# Fitting a helical minibinder to a DUF1893 protein

How does a small protein grip a surface that is both greasy and charged? Nonpolar side chains gain from being covered, while charged ones give up water only at a price, which a well-placed partner must repay. That was the problem posed by this largely helical site on a DUF1893 domain-containing protein from Chloroflexota.

The target sequence, possibly one domain of the protein: MEDIDLARSLLKDDKQHLVIVKKGQVLFTSRERGIAPFFQAVKSMEKDLHNAAVADRVVGLAVAMLCLHARIASVYGGIASQKALDMLKKKGVAVSSGNTVPYISNYDGTDLCPFEKLAESCRKPSQLFAALLALFAEGGQ

The starting minibinder, 66 residues long: QIDIDGLSKEDLVIYAFALGTALYLQAREKGISVKPFYDYKNMTIEELKEVIREIREILKELREQQ

Backbone model:
Amino acid sequence: MEDIDLARSLLKDDKQHLVIVKKGQVLFTSRERGIAPFFQAVKSMEKDLHNAAVADRVVGLAVAMLCLHARIASVYGGIASQKALDMLKKKGVAVSSGNTVPYISNYDGTDLCPFEKLAESCRKPSQLFAALLALFAEGGQ
Amino acid sequence: QIDIDGLSKEDLVIYAFALGTALYLQAREKGISVKPFYDYKNMTIEELKEVIREIREILKELREQQ
Repeated sequence: MEDIDLARSLLKDDKQHLVIVKKGQVLFTSRERGIAPFFQAVKSMEKDLHNAAVADRVVGLAVAMLCLHARIASVYGGIASQKALDMLKKKGVAVSSGNTVPYISNYDGTDLCPFEKLAESCRKPSQLFAALLALFAEGGQ
Repeated sequence: QIDIDGLSKEDLVIYAFALGTALYLQAREKGISVKPFYDYKNMTIEELKEVIREIREILKELREQQ
């Protein structure tokens, strides 16, 4: 079984929101919504995530940039934005989605998700990572 | 807190978005409405610094709630 296949199965069958697999081993799981768990995994695990597989229920531009920063090799999004798919494909990441949407909206559907707005302000994945560091340091515990 | 006096305009824009996002999330949790994000790219460096300082004060107030 490929790493991405195991990650996808746990996303679906174990109701995870995020699953990271490498060399047949589950490195990280979270049932928590949002980008914070993935950001913490990237921050704490660093190079251990190189060439890992990531399955996430929602893949927007922010998640895509984190994947690129962490050098993730394959990505599955339950829902993925077109910009995220295009960015990952262009950078050579094996990526697929269950449903493709034009953008990831906020909670009530009236605007972009705030993390998507933040990601759009960044030109490079490293800038997004630095911005998330600042966001979580200033925004709370 | 990051010292913003030495940041480039590009970095100030990104930092303003990061702080604005933090504010939005905290305000939403408390049921408080906040202003939409500004067009930071079209602001001057001094305007950006002023907005960042304003956001920091609001975040501090929310953190010190009674």

On the target, nonpolar P114, F115, L118 and L135 shared the site with positive R123 and negative E138. The binder met this surface mainly with its first helix, while its second helix reached E138.

All structures and changes in binding were computed, not measured at the bench. In each trial, a script made one or two mutations in the best design so far, which we will call the reference. Mutations always refer to the binder.

## Trial 1: I14L

Consider I14L, in the first helix, where isoleucine rested against the target's C122 and Q127. Relative to the reference, predicted affinity was sharply lowered. The variant could not be placed reliably on the target, so there were no new contacts to inspect. Leucine has the same atoms as isoleucine but branches farther from the backbone, which suggested that shape mattered here as well as greasiness.

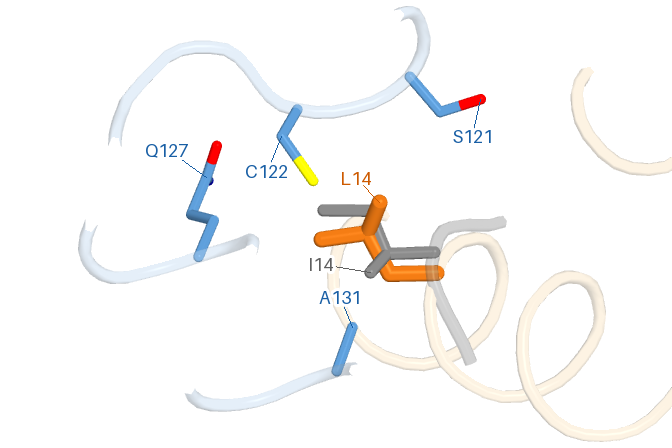
I14L is shown with the old side chain in gray, the new one in orange, and target S121, C122, Q127 and A131 in blue. The close-ups each come from a single predicted structure, whose polar contacts are dashed; the text follows the consensus of the predictions, so the two can differ.

## Trial 2: E10L and L19Q

Also in the first helix, E10 formed a salt bridge with target R123 and a hydrogen bond to Q127, while L19 leaned on target E138. With E10L and L19Q, affinity was expected to decrease greatly. No trustworthy arrangement of the complex emerged. Leucine cannot make either of glutamate's polar bonds, a plausible cost, although the effect of L19Q could not be separated out.

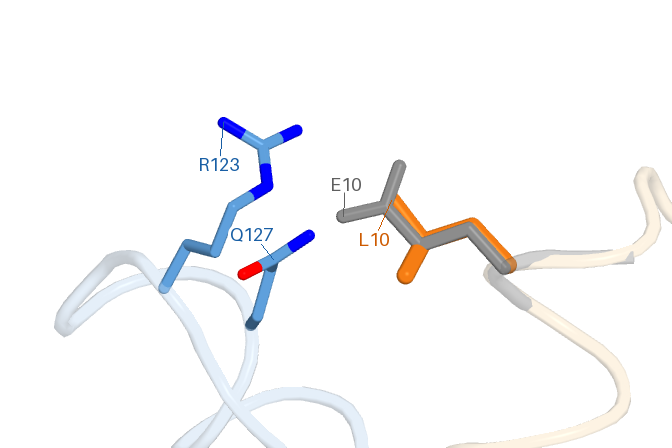
E10L is shown near target R123 and Q127, with the variant laid onto the earlier design's pose.

## Trial 3: Q1W and R63N

Both ends of the binder met target E138: Q1 touched it from the opening loop, and R63, in the second helix, hydrogen-bonded to its backbone. Upon Q1W and R63N, the complex was predicted to form far less readily. Its geometry was left uncertain. Tryptophan may have been too bulky, or asparagine too short to reach.

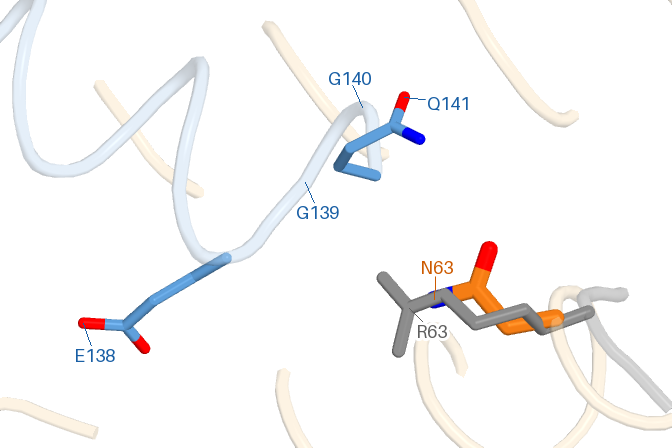
R63N is shown beside target E138, G139, G140 and Q141.

## Trial 4: E10S and R56K

These mutations altered both salt bridges, from E10 to target R123 and from R56, in the second helix, to target E138. Against the reference, modelled binding was much weaker, with no dependable placement of the binder. Serine lacks glutamate's charge and reach, and lysine keeps arginine's charge without its broad hydrogen-bonding tip, so either could have contributed.

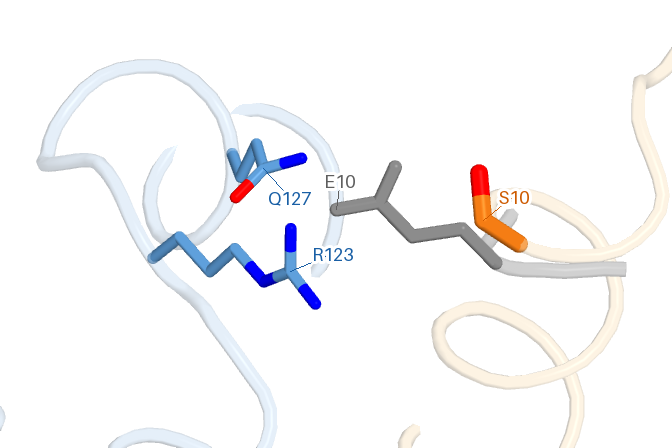
E10S is shown with target R123 and Q127.

## Trial 5: E10T and Y15K

Now consider E10T with Y15K. E10 held target R123 and Q127, and Y15, in the first helix, lay against target A134 and E138 and hydrogen-bonded to the latter. Computed affinity fell far below that of the reference. Lysine could in principle pair with E138, but there was no reliable structure to show it. Losing the acid at position 10 was again a possible cause.

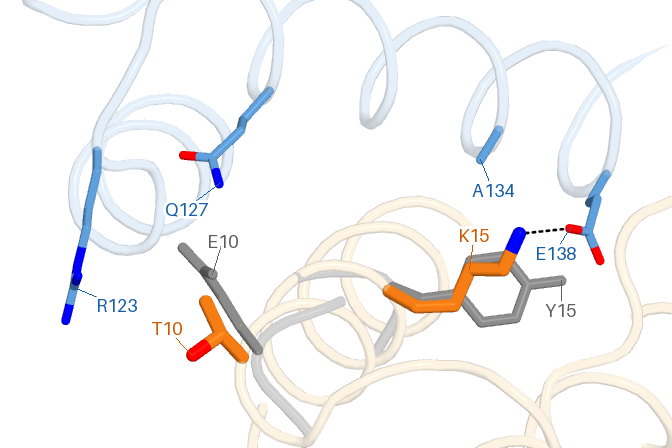
Y15K and E10T are shown with target R123, Q127, A134 and E138.

## Trial 6: Y24H

Farther along the first helix, Y24 sat against target P114. With histidine in its place, affinity was expected to decrease, and the binder's position became unclear. Aromatic rings often stack well on proline, and the smaller, more polar histidine probably offered a poorer surface.

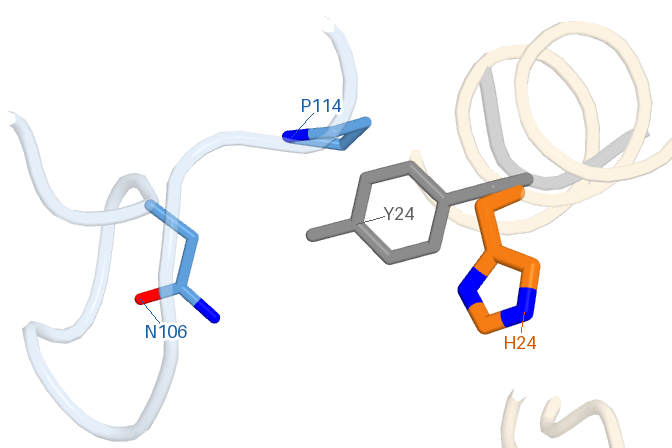
Y24H is shown near target N106 and P114.

## Trial 7: S33D and R63K

S33, in a binder loop, had no lasting contact with the target, whereas R63 bonded to the backbone of target E138. Upon S33D and R63K, the modelled complex formed less readily, so the starting design remained the reference. Without a credible structure, contacts could not explain the loss or assign it to either mutation.

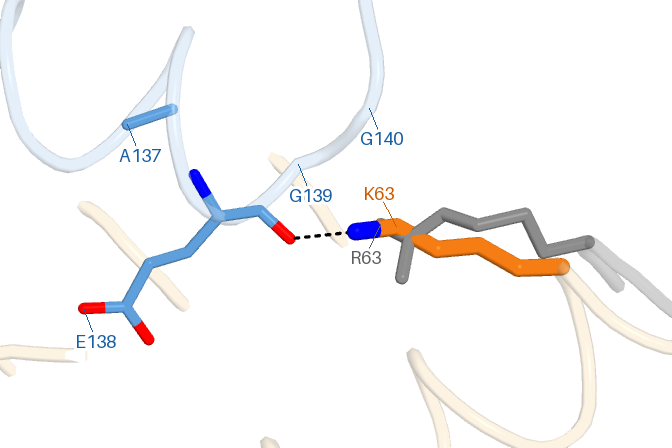
R63K is shown with target A137, E138, G139 and G140.

## Trial 8: F17Y and T21V

These mutations lay in the middle of the first helix, where F17 touched target S121 and T21 sat among target P114, F115 and L135. Compared with the reference, predicted binding was much stronger, and both mutations were carried forward.

Y17 and V21 kept those contacts, and each also reached target L118. Elsewhere, the binder's loop residue F37 settled against target P114. Valine is nearly the shape of threonine, with a methyl in place of the hydroxyl, so it likely avoided the cost of burying a polar group in a greasy patch. Still, the gain belonged to the pair, since neither mutation was made alone.

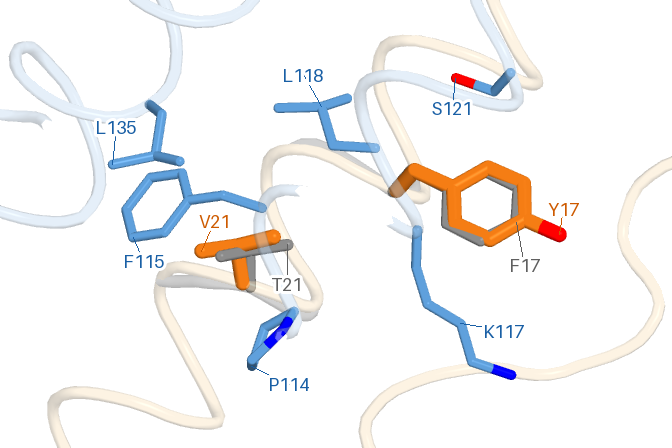
T21V and F17Y are shown with target P114, F115, K117, L118, S121 and L135.

## Trial 9: I2L

Consider I2L, in the opening loop, where the new reference placed I2 against target A134. Predicted affinity was neither appreciably raised nor lowered, and isoleucine stayed. L2 only grazed target E138, which suggested that the packing on A134 from this position contributed little.

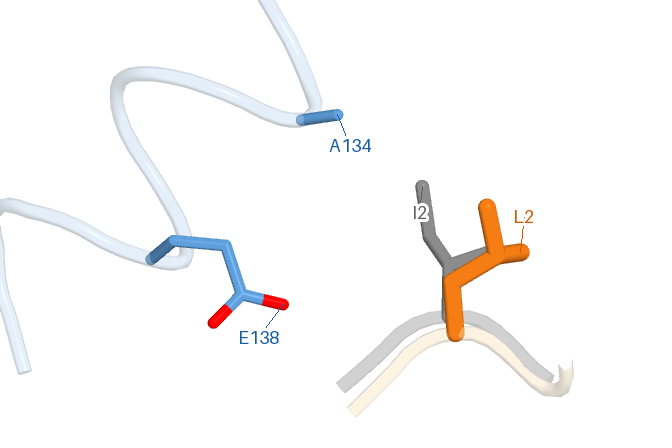
I2L is shown beside target A134 and E138.

## Trial 10: L19M and R56A

L19 rested on target E138, and R56 formed a salt bridge with it. In the event of L19M and R56A, affinity was expected to decrease. Neither replacement kept a steady hold on the target. Removing the positive partner of E138 seemed the likelier cause, though methionine may have shared the blame.

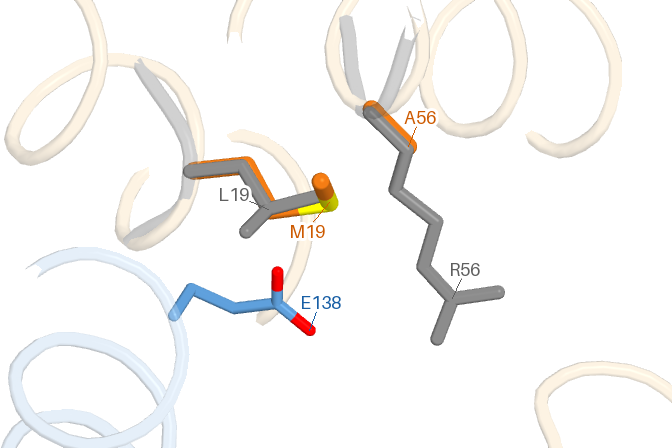
L19M and R56A are shown with target E138.

## Trial 11: E10H and Y15T

E10 still engaged target R123 and Q127, and Y15 target A134 and E138. Upon E10H and Y15T, the complex was computed to form far less readily.

H10 lay against target R123 and hydrogen-bonded to it and to the backbone of S121, while T15 made no consistent contact. Histidine is mostly neutral, so its hydrogen bonds may have been a poor substitute for a salt bridge. The loss of tyrosine could have added to the cost.

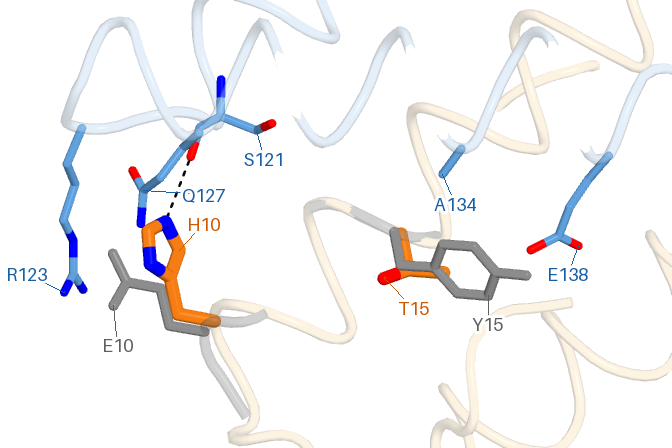
E10H and Y15T are shown with target S121, R123, Q127, A134 and E138.

## Trial 12: L25Y

L25Y put an aromatic ring late in the first helix, where leucine touched target F115. Set against the reference, modelled binding was stronger, and this variant became the reference.

Y25 covered both P114 and F115 of the target, and binder R28 came to rest on target Y107. Meanwhile, binder A18 lost its contact with target A131, and R63 its bond to the backbone of target E138. Broader coverage of the nonpolar patch apparently outweighed those losses.

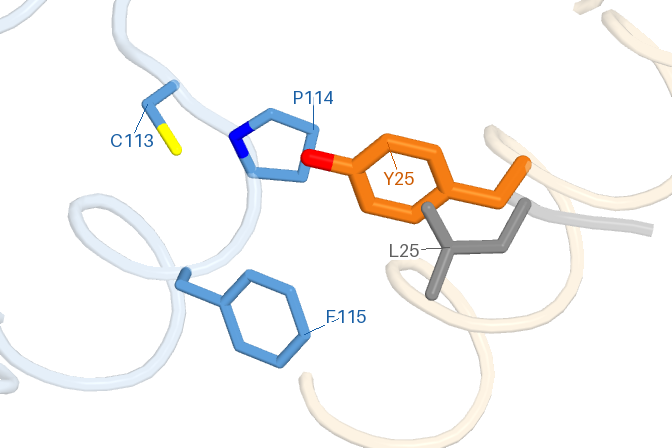
L25Y is shown with target C113, P114 and F115.

## Trial 13: Y38K and R63K

Take Y38K together with R63K. The loop residue Y38 had no regular contact with the target, and R63 now only brushed target E138. Predicted affinity was essentially unchanged, and neither mutation was kept. K38 did not engage the target either, while K63 restored the hydrogen bond to the E138 backbone, a bond that therefore seemed to be worth little.

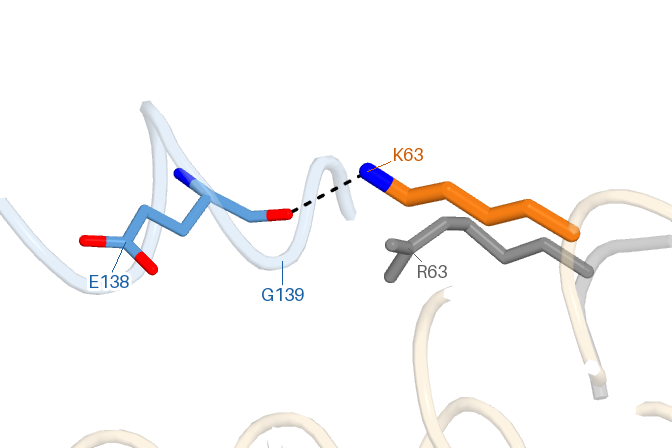
R63K is shown next to target E138 and G139.

## Trial 14: R63K

Here R63, with its faint touch on target E138, was changed alone. With R63K, affinity was expected to stay put, and arginine was retained. K63 merely skimmed target E138 and G139. This tolerance cast suspicion on S33D in trial 7, although that trial had used a different reference.

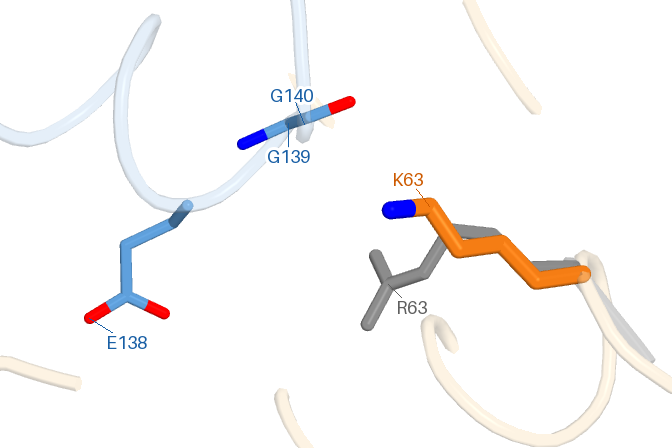
R63K is shown with target E138, G139 and G140.

## Trial 15: E10D and Y24L

E10 bonded to target R123 and Q127, and Y24 lay on target P114. Upon E10D and Y24L, the complex was predicted to form much less readily.

D10 kept the salt bridge but lost the bond to Q127, and L24 still touched P114. Binder V21 parted from target L118, while binder Q26 gained packing on target G139 and R63 regained its bond to the backbone of target E138. A shorter acid, a missing ring or both may have shifted the helix, so preserving charge and greasiness was evidently not enough.

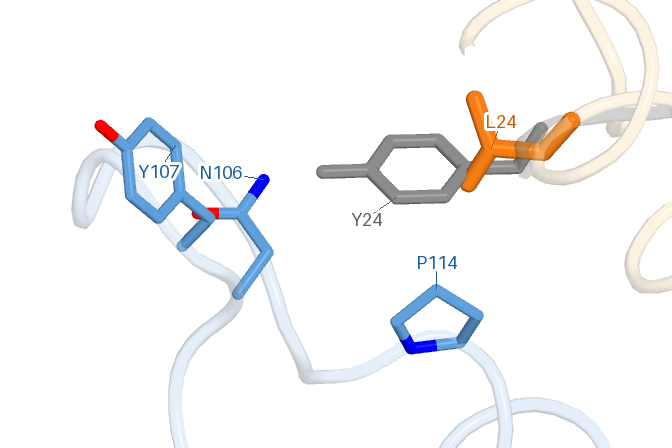
Y24L is shown with target N106, Y107 and P114.

## Trial 16: V21T and Y25N

These mutations replaced V21, nestled among target P114, F115, L118 and L135, and Y25, which covered P114 and F115. Versus the reference, computed binding was far weaker, and no convincing placement was found. Both changes put small polar groups opposite nonpolar ones, a likely penalty that agreed with trials 8 and 12.

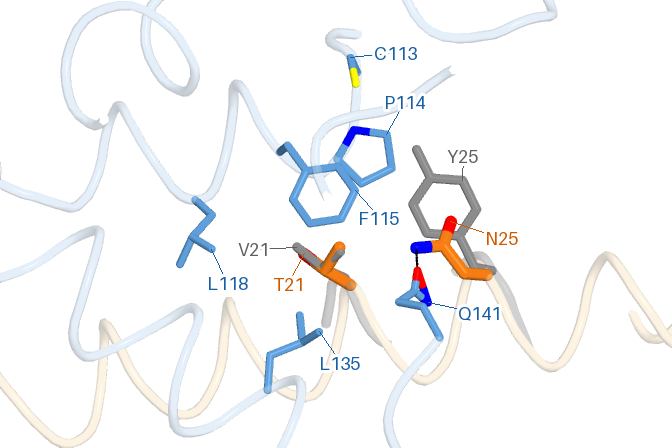
V21T and Y25N are shown with target residues including P114, F115, L118 and L135.

## Trial 17: L19F

Consider L19F, at a position that by now scarcely reached target E138. Predicted affinity was neither raised nor lowered to any clear degree, so leucine stayed.

F19 pressed on target A134 and E138. Binder A18 and A22 picked up target A131 and L135, respectively, and R63 bonded to the backbone of target E138. However, binder I2 and Y15 lost their hydrogen bonds to E138, and Y15 its packing there. The ring appeared to trade one set of contacts for another of similar value.

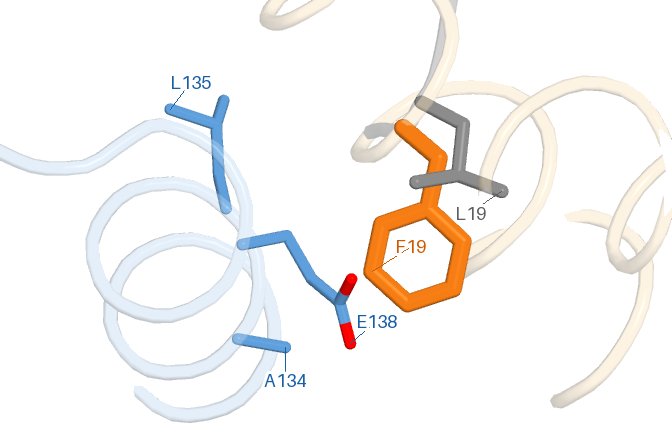
L19F is shown beside target A134, L135 and E138.

## Trial 18: E10R

This mutation reversed the charge of E10, the partner of target R123 and Q127. With E10R, affinity was expected to decrease. R10 lay against R123, bringing like charges close together, and both original bonds were gone. Made alone, the change supported the inference that glutamate's polar bonds mattered, though packing between the arginines may have softened the loss.

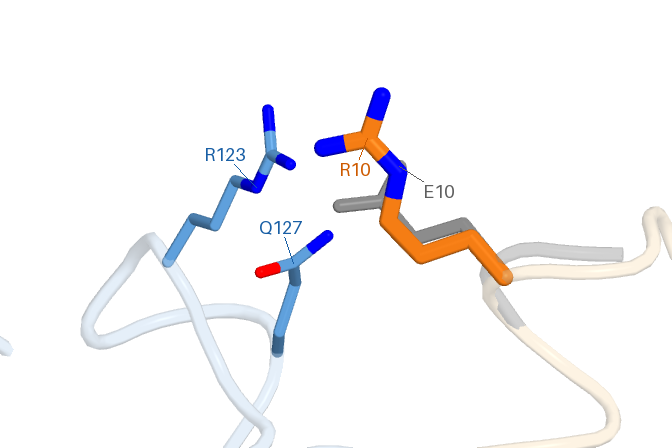
E10R is shown with target R123 and Q127.

## Trial 19: Y15Q and Y17T

Y15 contacted target A134 and E138, and Y17 spread across target K117, L118 and S121. Upon Y15Q and Y17T, the modelled complex formed about as readily, and the reference stood.

Q15 had no stable contact, T17 kept K117 and L118, and binder Q1 and I2 lost their contacts around target A134 and E138. The contacts did not explain why so much could go at so little cost. Neither tyrosine seemed essential, which pointed indirectly to T21V in trial 8 and to the E10 mutations in trials 5 and 11.

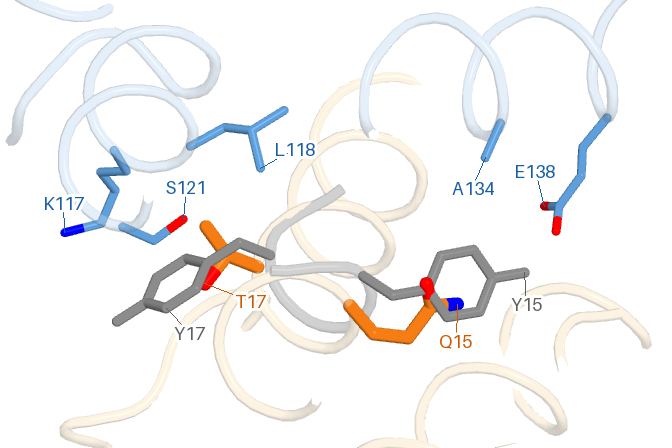
Y17T and Y15Q are shown with target K117, L118, S121, A134 and E138.

## The resulting design: F17Y, T21V and L25Y

The best design overall was the one from trial 12. It carried F17Y, T21V and L25Y, had a confidently modelled interface, and was predicted to bind far better than the starting design.

Its sequence: QIDIDGLSKEDLVIYAYALGVALYYQAREKGISVKPFYDYKNMTIEELKEVIREIREILKELREQQ

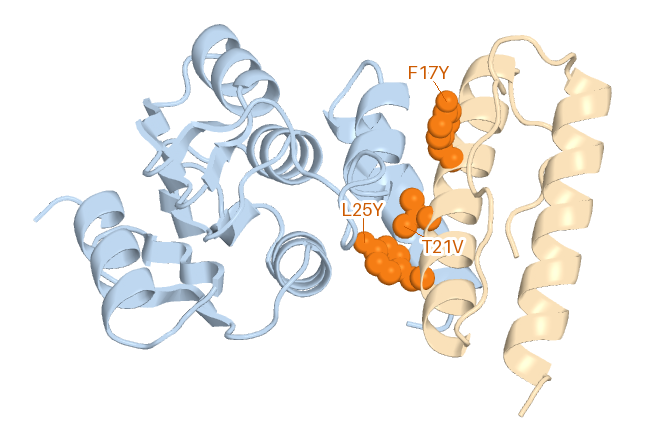
The whole final complex is shown with the target in pale blue, the binder in pale orange, and the side chains changed by F17Y, T21V and L25Y as orange spheres.

## What this target wanted from a binder

Above all, the predictions favored a helix that covered the target's P114, F115, L118 and L135 with nonpolar surface. That meant a compact valine at binder position 21 and broad tyrosine rings at 24 and 25. Tyrosine at 17 added contact with the same region, though threonine was tolerated there alongside Y15Q.

Around that patch, the predictions favored isoleucine at 14 against target C122 and Q127, and glutamate at 10, long enough to reach both R123 and Q127 of the target. They also favored arginine at 56 opposite target E138, though that evidence came only from paired mutations. Positions 2, 15, 19, 38 and 63 each accepted at least one substitution with little predicted change.

The changes to avoid, by these predictions, were small polar residues at 21 and 25 together, histidine at 24, leucine at 14, and any removal or reversal of the charge at 10. Even conservative swaps deserved caution, because this site appeared to select for the length and branching of a side chain as well as its chemistry.